# Substitutions in a minibinder against a PpiC domain

Target, a PpiC domain-containing protein from unclassified Candidatus Nanohaloarchaea: MRKTRPPTKNMSNEVRARHILVDNEEHAKQIKLELERSGKSFADLAEEKSEGPSGDNGGDLGFFGRGDMVKPFEKKAFNMDVGEVSDPVKTEFGWHLIKKEDKR

Starting binder, 84 residues: QSSKEIYKMLIKEQKKALKKNDDEKSLKVYKEMLEFQVKEPELGKEPDFVSIMRQARKRLKKRFGEKIIEELKKLKKKLEKEAQ

Computed backbone of the complex, before any changes:
């Protein structure tokens, strides 16, 4: 039995996102607050604070598709609006803030 | 070496190869990264790992053509079979 879904405008195959990776949730929350209060860009904070290797490039992950990344990250990134910054997302490697930059 | 240490090493080596435009090294490391993804499915899908692999694959396709992509796909399937 096939379930029908309403059509969506955003049936994108790929998302472009930045992320900031840190080792605990409270640090991720503090960075999100700093982002909201300081006027710094997400890219600047990624360079200053991210523990992930993409931090050197402003956290830029480029484009990726469904099935490419670990599920908690994928689910959040595909469901965000372009320009949105996520609440902290946990994966096995730590806690991520995600900024959706584009879709295609 | 722990899986996380291997994870970090593979990313570092791939970034170095890409920065130096060393396509032969990039291909070698890409194959090692595929092997890691089969052995460590969760870590192999962490965002930074996936991102650098996609960057490398794009450059390898440009340098060696679609044929290298087909060979890498076959290699991944072979590695998945061997892991069963």
């Amino acid at each position: 039995m096939r379930k029908t879904r309403p059509p969506t405008k955003n049936m994108s195959n790929e998302v472009r996102a930045r992320h900031i990776l840190v080792d605990n949730e409270e640090h991720a929350k503090q960075i999100k607050l700093e982002l909201e209060r300081s006027g710094k860009s997400f890219a600047d904070l990624a360079e200053e604070k991210s523990e992930g290797p993409s931090g050197d490039n402003g956290g830029d992950l480029g484009f990726f598709g469904r099935g490419d990344m670990v599920k908690p990250f994928e689910k959040k990134a595909f469901n965000m609006d372009v320009g949105e910054v996520s609440d902290p997302v946990k994966t096995e490697f730590g806690w991520h803030l995600i900024k959706k930059e584009d879709k295609r | 070496q722990s899986s996380k240490e291997i994870y970090k090493m593979l990313i570092k080596e791939q970034k170095k190869a890409l920065k130096k435009n060393d396509d032969e090294k990039s291909l070698k490391v890409y194959k090692e990264m595929l092997e890691f993804q089969v052995k460590e499915p969760e870590l192999g899908k962490e965002p930074d790992f996936v991102s650098i692999m996609r960057q490398a694959r794009k450059r390898l396709k440009k340098r060696f053509g679609e044929k290298i992509i087909e060979e890498l796909k076959k290699l991944k399937k072979k590695l998945e079979k061997e892991a069963q």

The target site included strand residues His19, Leu61 and His96, helical Pro53, Ser54, Asp56 and Phe73, and loops bearing Asp68, Met69, Val70, Glu92 and Phe93. The binder met it with helix 1, the start of helix 3 and the loop leading into that helix.

All structures and binding changes here came from a model's predictions, not from measurements. Each step was compared with the parent sequence, the best design up to that point.

## Step 1: Glu42Lys + Lys45Ala

This pair was predicted to bind much more weakly. In the binder's loop, Lys42 removed a like-charge approach to target Glu92. Ala45 kept the backbone hydrogen bond and packing with target Val70, but lost the lysine's hydrogen bond to Gly67 and its packing on Asp68 and Met69. That loss may have outweighed any relief of repulsion.

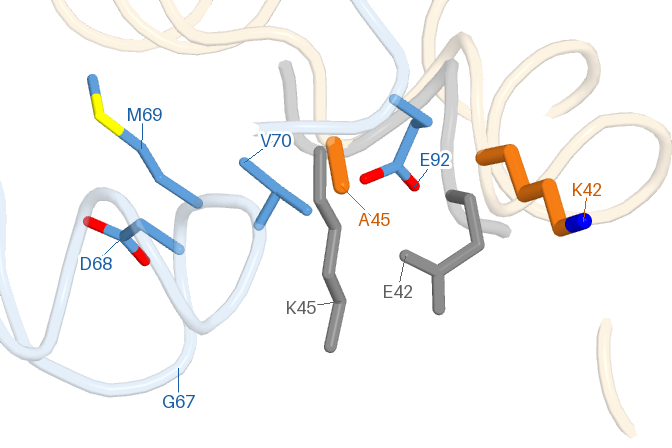
Glu42Lys + Lys45Ala near target Gly67 to Val70 and Glu92, with old side chains gray, new ones orange and target residues blue. These views use one predicted model apiece and draw its polar contacts as dashes; some don't hold up in repeat predictions, and the text doesn't count them.

## Step 2: Pro47Met

The modelled interface deteriorated. Binder Pro47, at the start of helix 3, had nestled against target Leu61, Met69, Phe73 and His96. Methionine reached all of these plus His19, but binder Lys45 stopped packing on target Val70. Proline's compact, rigid ring may have positioned the adjoining loop better than a flexible chain did.

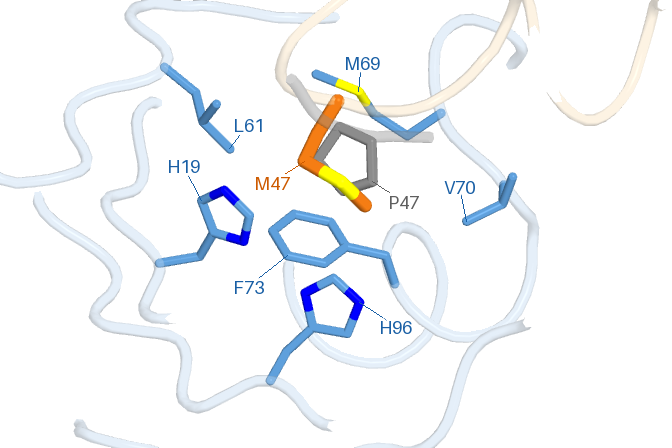
Pro47Met among target His19, Leu61, Met69, Phe73 and His96.

## Step 3: Lys45Tyr + Pro47Ile

Predicted binding fell sharply. Binder Tyr45 only grazed target Val70 and Phe93, giving up the backbone hydrogen bond to Val70, while Ile47 missed target His96. Binder Lys15 also lost its salt bridge to target Asp56, so the disturbance extended to helix 1.

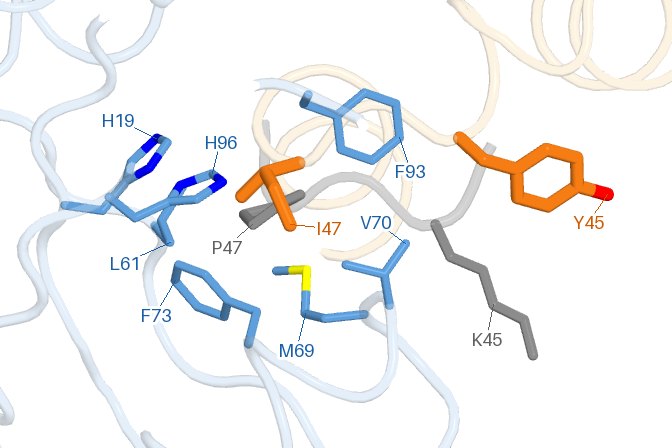
Lys45Tyr + Pro47Ile near target Leu61, Met69, Val70 and Phe73.

## Step 4: Pro47Leu + Ser51Asn

The variant was predicted to bind far more weakly, and the model could not place it reliably. Both original binder residues had packed on target Leu61, and Ser51 had hydrogen-bonded to its backbone. Larger side chains may have crowded this spot.

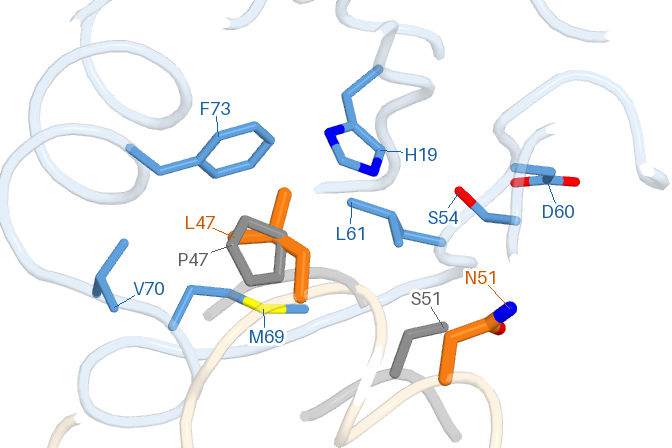
Pro47Leu + Ser51Asn near target Asp60, Leu61, Met69 and Phe73.

## Step 5: Lys45Asn

On its own, this substitution made the modelled interface much worse. Binder Asn45 made no lasting target contact, losing even the backbone bond to Val70. Lysine's long aliphatic stem probably suited lying across target Asp68, Met69 and Val70 in a way a short amide could not.

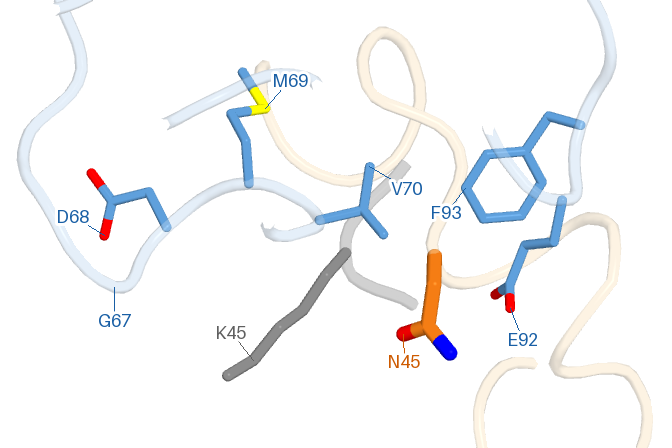
Lys45Asn beside target Gly67, Asp68, Met69 and Val70.

## Step 6: Tyr7Val + Val50Asn

Much weaker binding was predicted. In binder helix 1, Val7 lost the tyrosine's aromatic packing on target Phe93. In helix 3, Asn50 still lay against target Asp68 and Met69 and added a hydrogen bond to the Asp68 backbone. Either the missing ring or a polar group beside methionine could have been responsible.

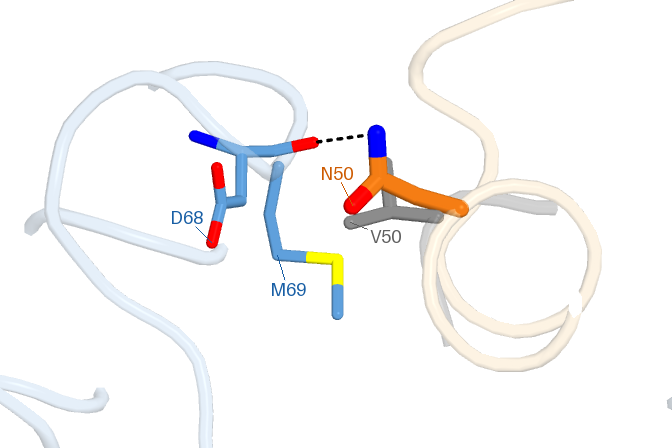
Val50Asn beside target Asp68 and Met69.

## Step 7: Gly44Ala + Arg54Asp

The modelled interface improved, and this variant became the parent sequence. Binder loop position 44 had no stable target contact before or after. Binder Arg54 had formed salt bridges with target Glu14 and Asp68 and a hydrogen bond to the Phe63 backbone, but had also sat near the like-charged Arg104. Asp54 merely brushed Phe63, while binder Lys4 gained a salt bridge to target Glu92. Relieved repulsion or a stiffer loop might have helped, but the substitutions were not tested separately.

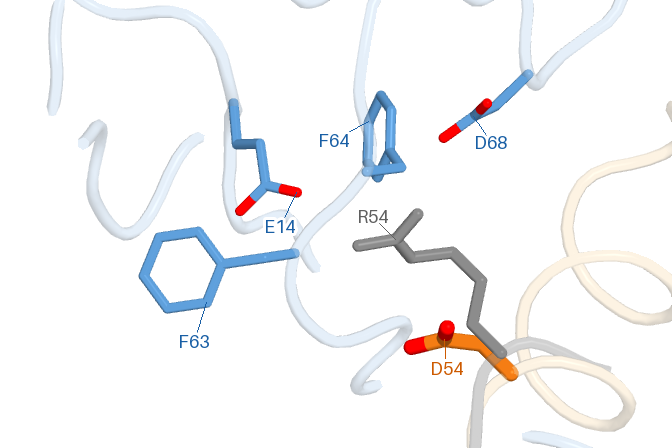
Arg54Asp near target Glu14, Phe63, Phe64 and Asp68.

## Step 8: Lys4His

Predicted binding was essentially unchanged, and the parent sequence was retained. Histidine in binder helix 1 gave up the lysine's salt bridge and hydrogen bond to target Glu92, along with its packing on Glu92 and Phe93. These peripheral contacts apparently contributed little.

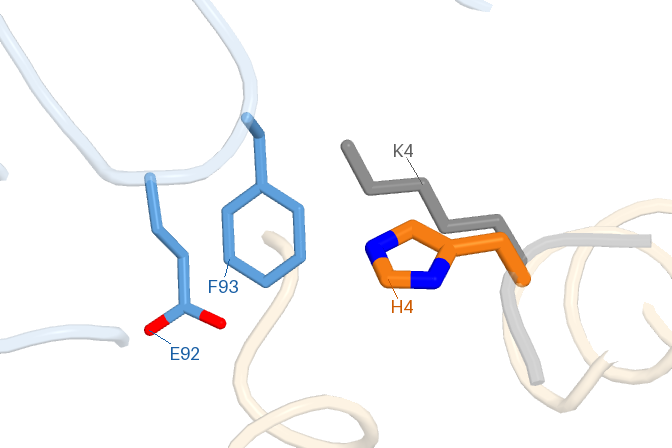
Lys4His near target Glu92 and Phe93.

## Step 9: Asp48Trp + Val50Tyr

The modelled interface deteriorated severely and the binder shifted position. Binder Asp48, in helix 3, had hydrogen-bonded to target His19 and to both the side chain and backbone of Ser54. Tryptophan only packed on Pro53 and Ser54, while binder Tyr50 added contact with target Phe64. Aromatic bulk seemed a poor exchange for that polar network.

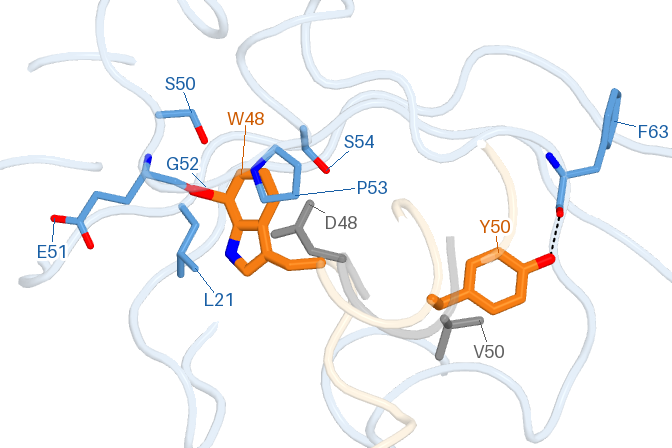
Asp48Trp + Val50Tyr near target Gly52, Pro53, Ser54 and Phe63.

## Step 10: Lys8Tyr

This made no appreciable difference to predicted binding and was not kept. Binder Lys8, in helix 1, had only skimmed target Phe93, and tyrosine found no consistent partner. Binder Lys4 again lost its contacts with target Glu92 at no evident cost.

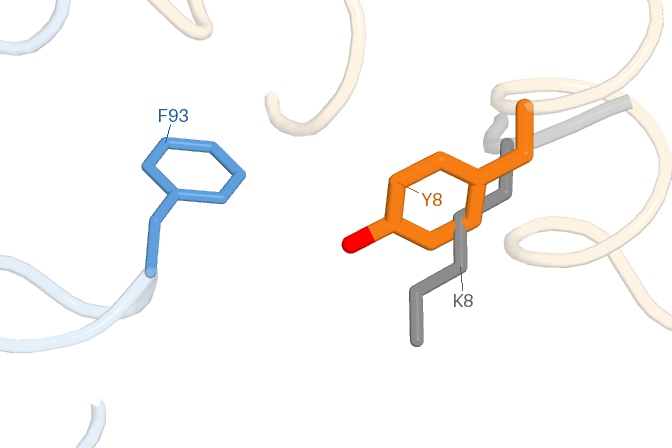
Lys8Tyr near target Phe93.

## Step 11: Tyr7Phe + Asp48Thr

The pair was predicted to bind far more weakly, with a displaced pose. Binder Phe7 did not hold contact with target Phe93 despite keeping a ring. Binder Thr48 retained a hydrogen bond to target His19 but none to Ser54, suggesting that a hydroxyl could replace only part of the carboxylate's network.

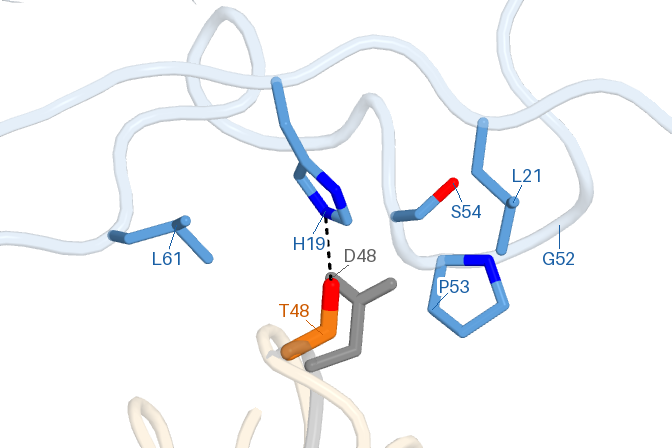
Asp48Thr near target His19, Pro53 and Ser54.

## Step 12: Ile11Leu + Asp54Asn

Tighter binding was predicted, and both substitutions entered the parent sequence. In binder helix 1, Leu11 touched target Pro53 more lightly than isoleucine had, while binder Ile52 began packing on that proline. Binder Asn54, like the aspartate, hardly met target Phe63. Repacking around Pro53 or shedding a negative charge near an acidic surface could have helped, though neither was isolated.

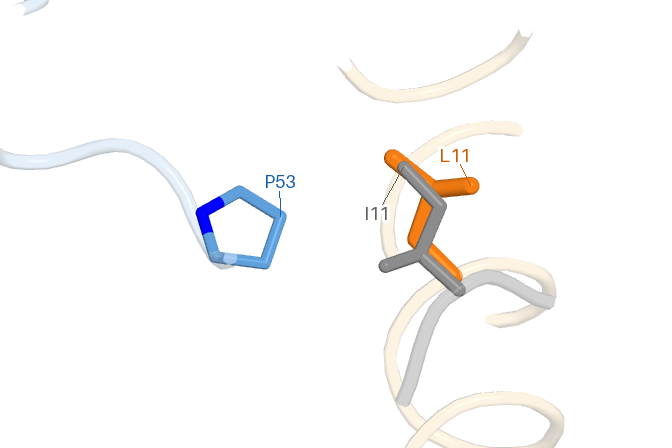
Ile11Leu beside target Pro53.

## Step 13: Val50Pro

The modelled interface held steady, so the parent sequence stayed. Binder Pro50 packed on target Asp68 and Met69 as valine had. Both are compact and nonpolar, and proline is often tolerated in a helix's first turn.

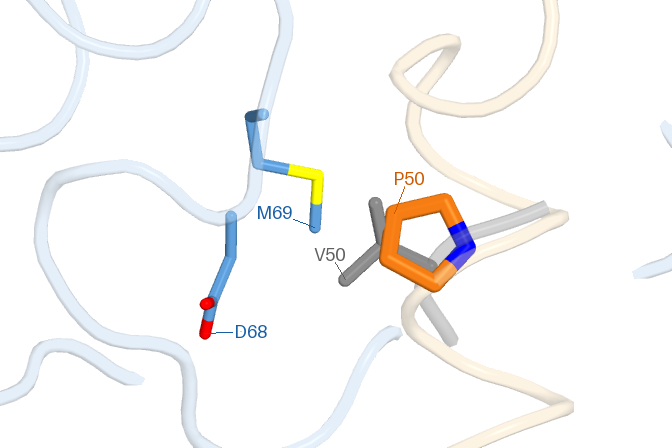
Val50Pro beside target Asp68 and Met69.

## Step 14: Pro47Met + Asp48Tyr

Predicted binding dropped steeply, leaving no dependable pose. The pair removed both the binder proline seated against target Leu61 and Phe73 and the aspartate bonded to target His19 and Ser54. Methionine alone had been less damaging in an earlier parent sequence, which cast suspicion on the tyrosine.

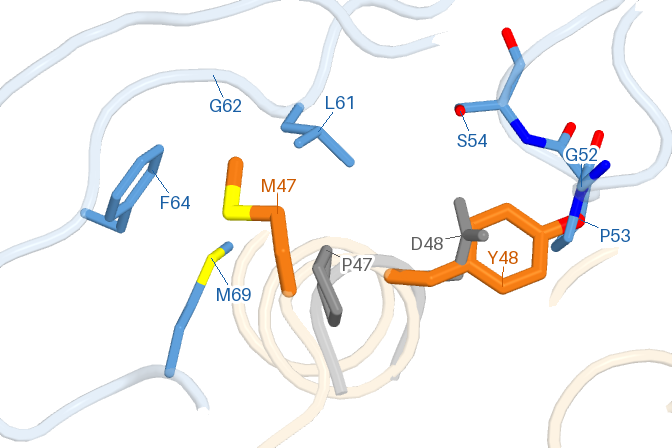
Pro47Met + Asp48Tyr, laid onto the parent sequence's pose, near target Pro53, Ser54, Leu61 and Met69.

## Step 15: Glu42Ala + Ser51Pro

Here the modelled interface became far worse. Binder Ala42 lost only a glancing contact with target Val70. Binder Pro51 still packed on target Leu61 but could not donate serine's hydrogen bond to its backbone, and may also have strained helix 3. That made it the likelier cause.

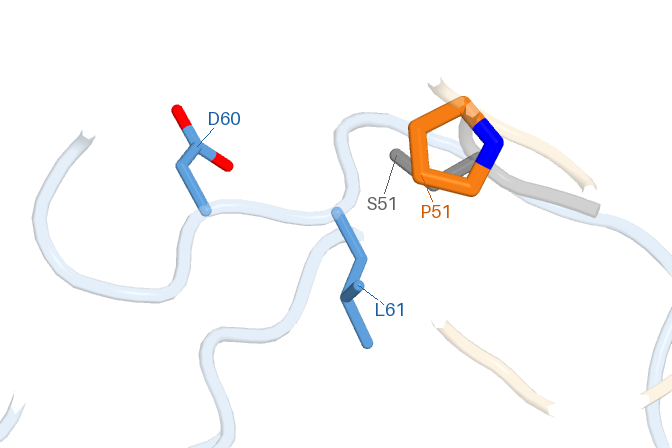
Ser51Pro beside target Asp60 and Leu61.

## Step 16: Glu42Ile

Binding was predicted to stay about level, and the substitution was dropped. Binder Ile42 just grazed target Val70, as glutamate had, so neither charge nor hydrophobicity seemed to matter much here. Binder Lys45 regained its hydrogen bond to target Gly67 without apparent benefit.

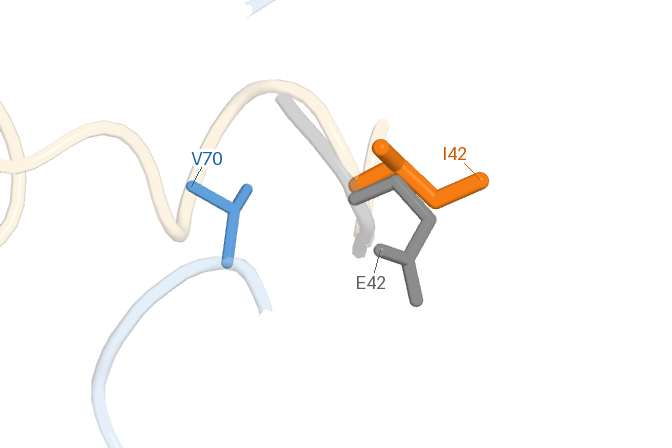
Glu42Ile near target Val70.

## Step 17: Glu46Val + Val50Leu

This variant was predicted to bind much more weakly, and its placement was uncertain. Binder Glu46 had hydrogen-bonded to target Thr91 and the Glu92 backbone and packed on Phe93. A branched valine may have distorted the loop, or binder Leu50 may have been too large against target Asp68 and Met69.

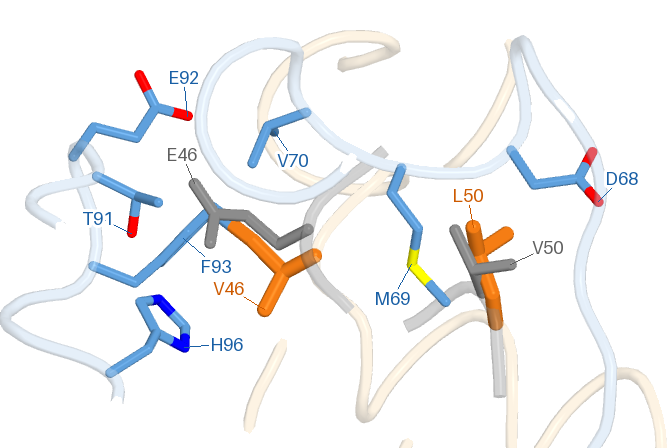
Glu46Val + Val50Leu near target Asp68, Met69, Thr91, Glu92 and Phe93.

## Step 18: Glu46Gly

The modelled interface improved, making this the new parent sequence. Glycine gave up the glutamate's hydrogen bonds and scarcely touched target Phe93, but neighbouring binder Pro47 now packed on that ring. A more flexible backbone may have let the proline settle, and an acid near target Glu92 was also gone. The failure to keep glutamate's bonds was therefore an unlikely explanation for step 17.

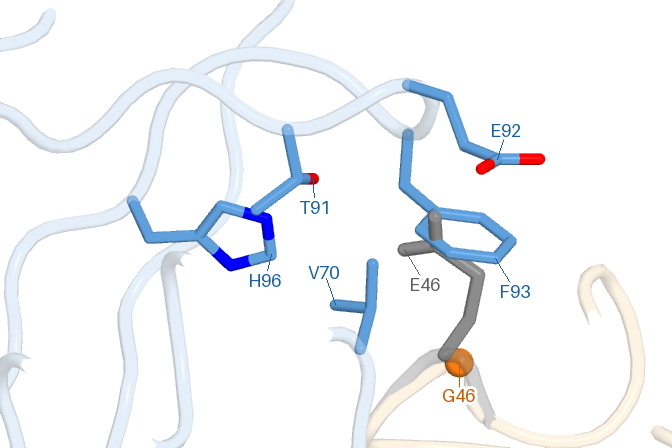
Glu46Gly near target Thr91, Glu92 and Phe93.

## Step 19: Lys4Pro + Asp48Tyr

Far weaker binding was predicted, with no reliable placement of the binder. Binder Lys4 had by now almost left target Glu92, whereas Asp48 still bonded to target His19 and Ser54. Losing that network was the more plausible cause, although proline could also have disrupted helix 1.

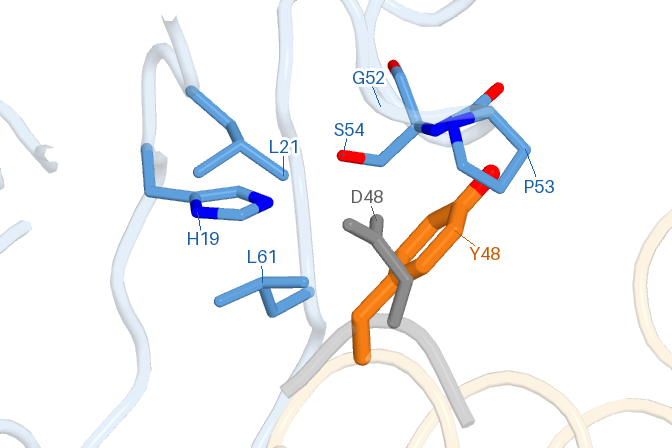
Asp48Tyr, laid onto the parent sequence's pose, near target His19, Pro53 and Ser54.

## Final design

The best design came from step 18: QSSKEIYKMLLKEQKKALKKNDDEKSLKVYKEMLEFQVKEPELAKGPDFVSIMNQARKRLKKRFGEKIIEELKKLKKKLEKEAQ

It differed from the start by Ile11Leu + Gly44Ala + Glu46Gly + Arg54Asn. It was predicted to bind much more tightly, and its interface was modelled with confidence.

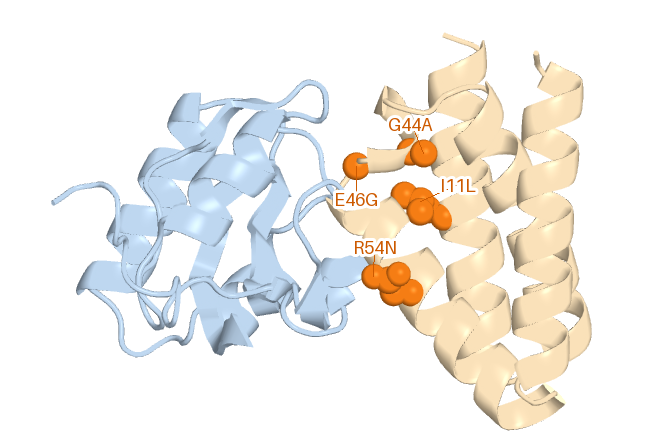
The final complex, with the target pale blue, the binder pale orange and side chains that differ from the start as orange spheres.

## What the predictions favored

The modelled interface centred on the binder's loop and the start of helix 3. It favored a long lysine at 45 across target Asp68, Met69 and Val70, and a compact proline at 47 against target Leu61, Met69, Phe73, Phe93 and His96. Aspartate at binder 48 bonded to target His19 and Ser54, and serine at binder 51 to the Leu61 backbone. Every variant altering one of these positions fared worse, although only 45 and 47 were tested alone.

Around this core, binder position 50 accepted small nonpolar valine or proline. Binder Tyr7 covered target Phe93, binder Leu11 and Ile52 met target Pro53, and binder Lys15 paired with target Asp56. Glycine was preferred to glutamate at binder 46, and the arginine salt bridges at 54 were dispensable. Binder positions 4, 8 and 42 tolerated the single substitutions tried.

The predictions argued against larger side chains at binder positions 47, 48 and 50, shortening Lys45, and giving up the hydrogen bonds of Asp48 or Ser51.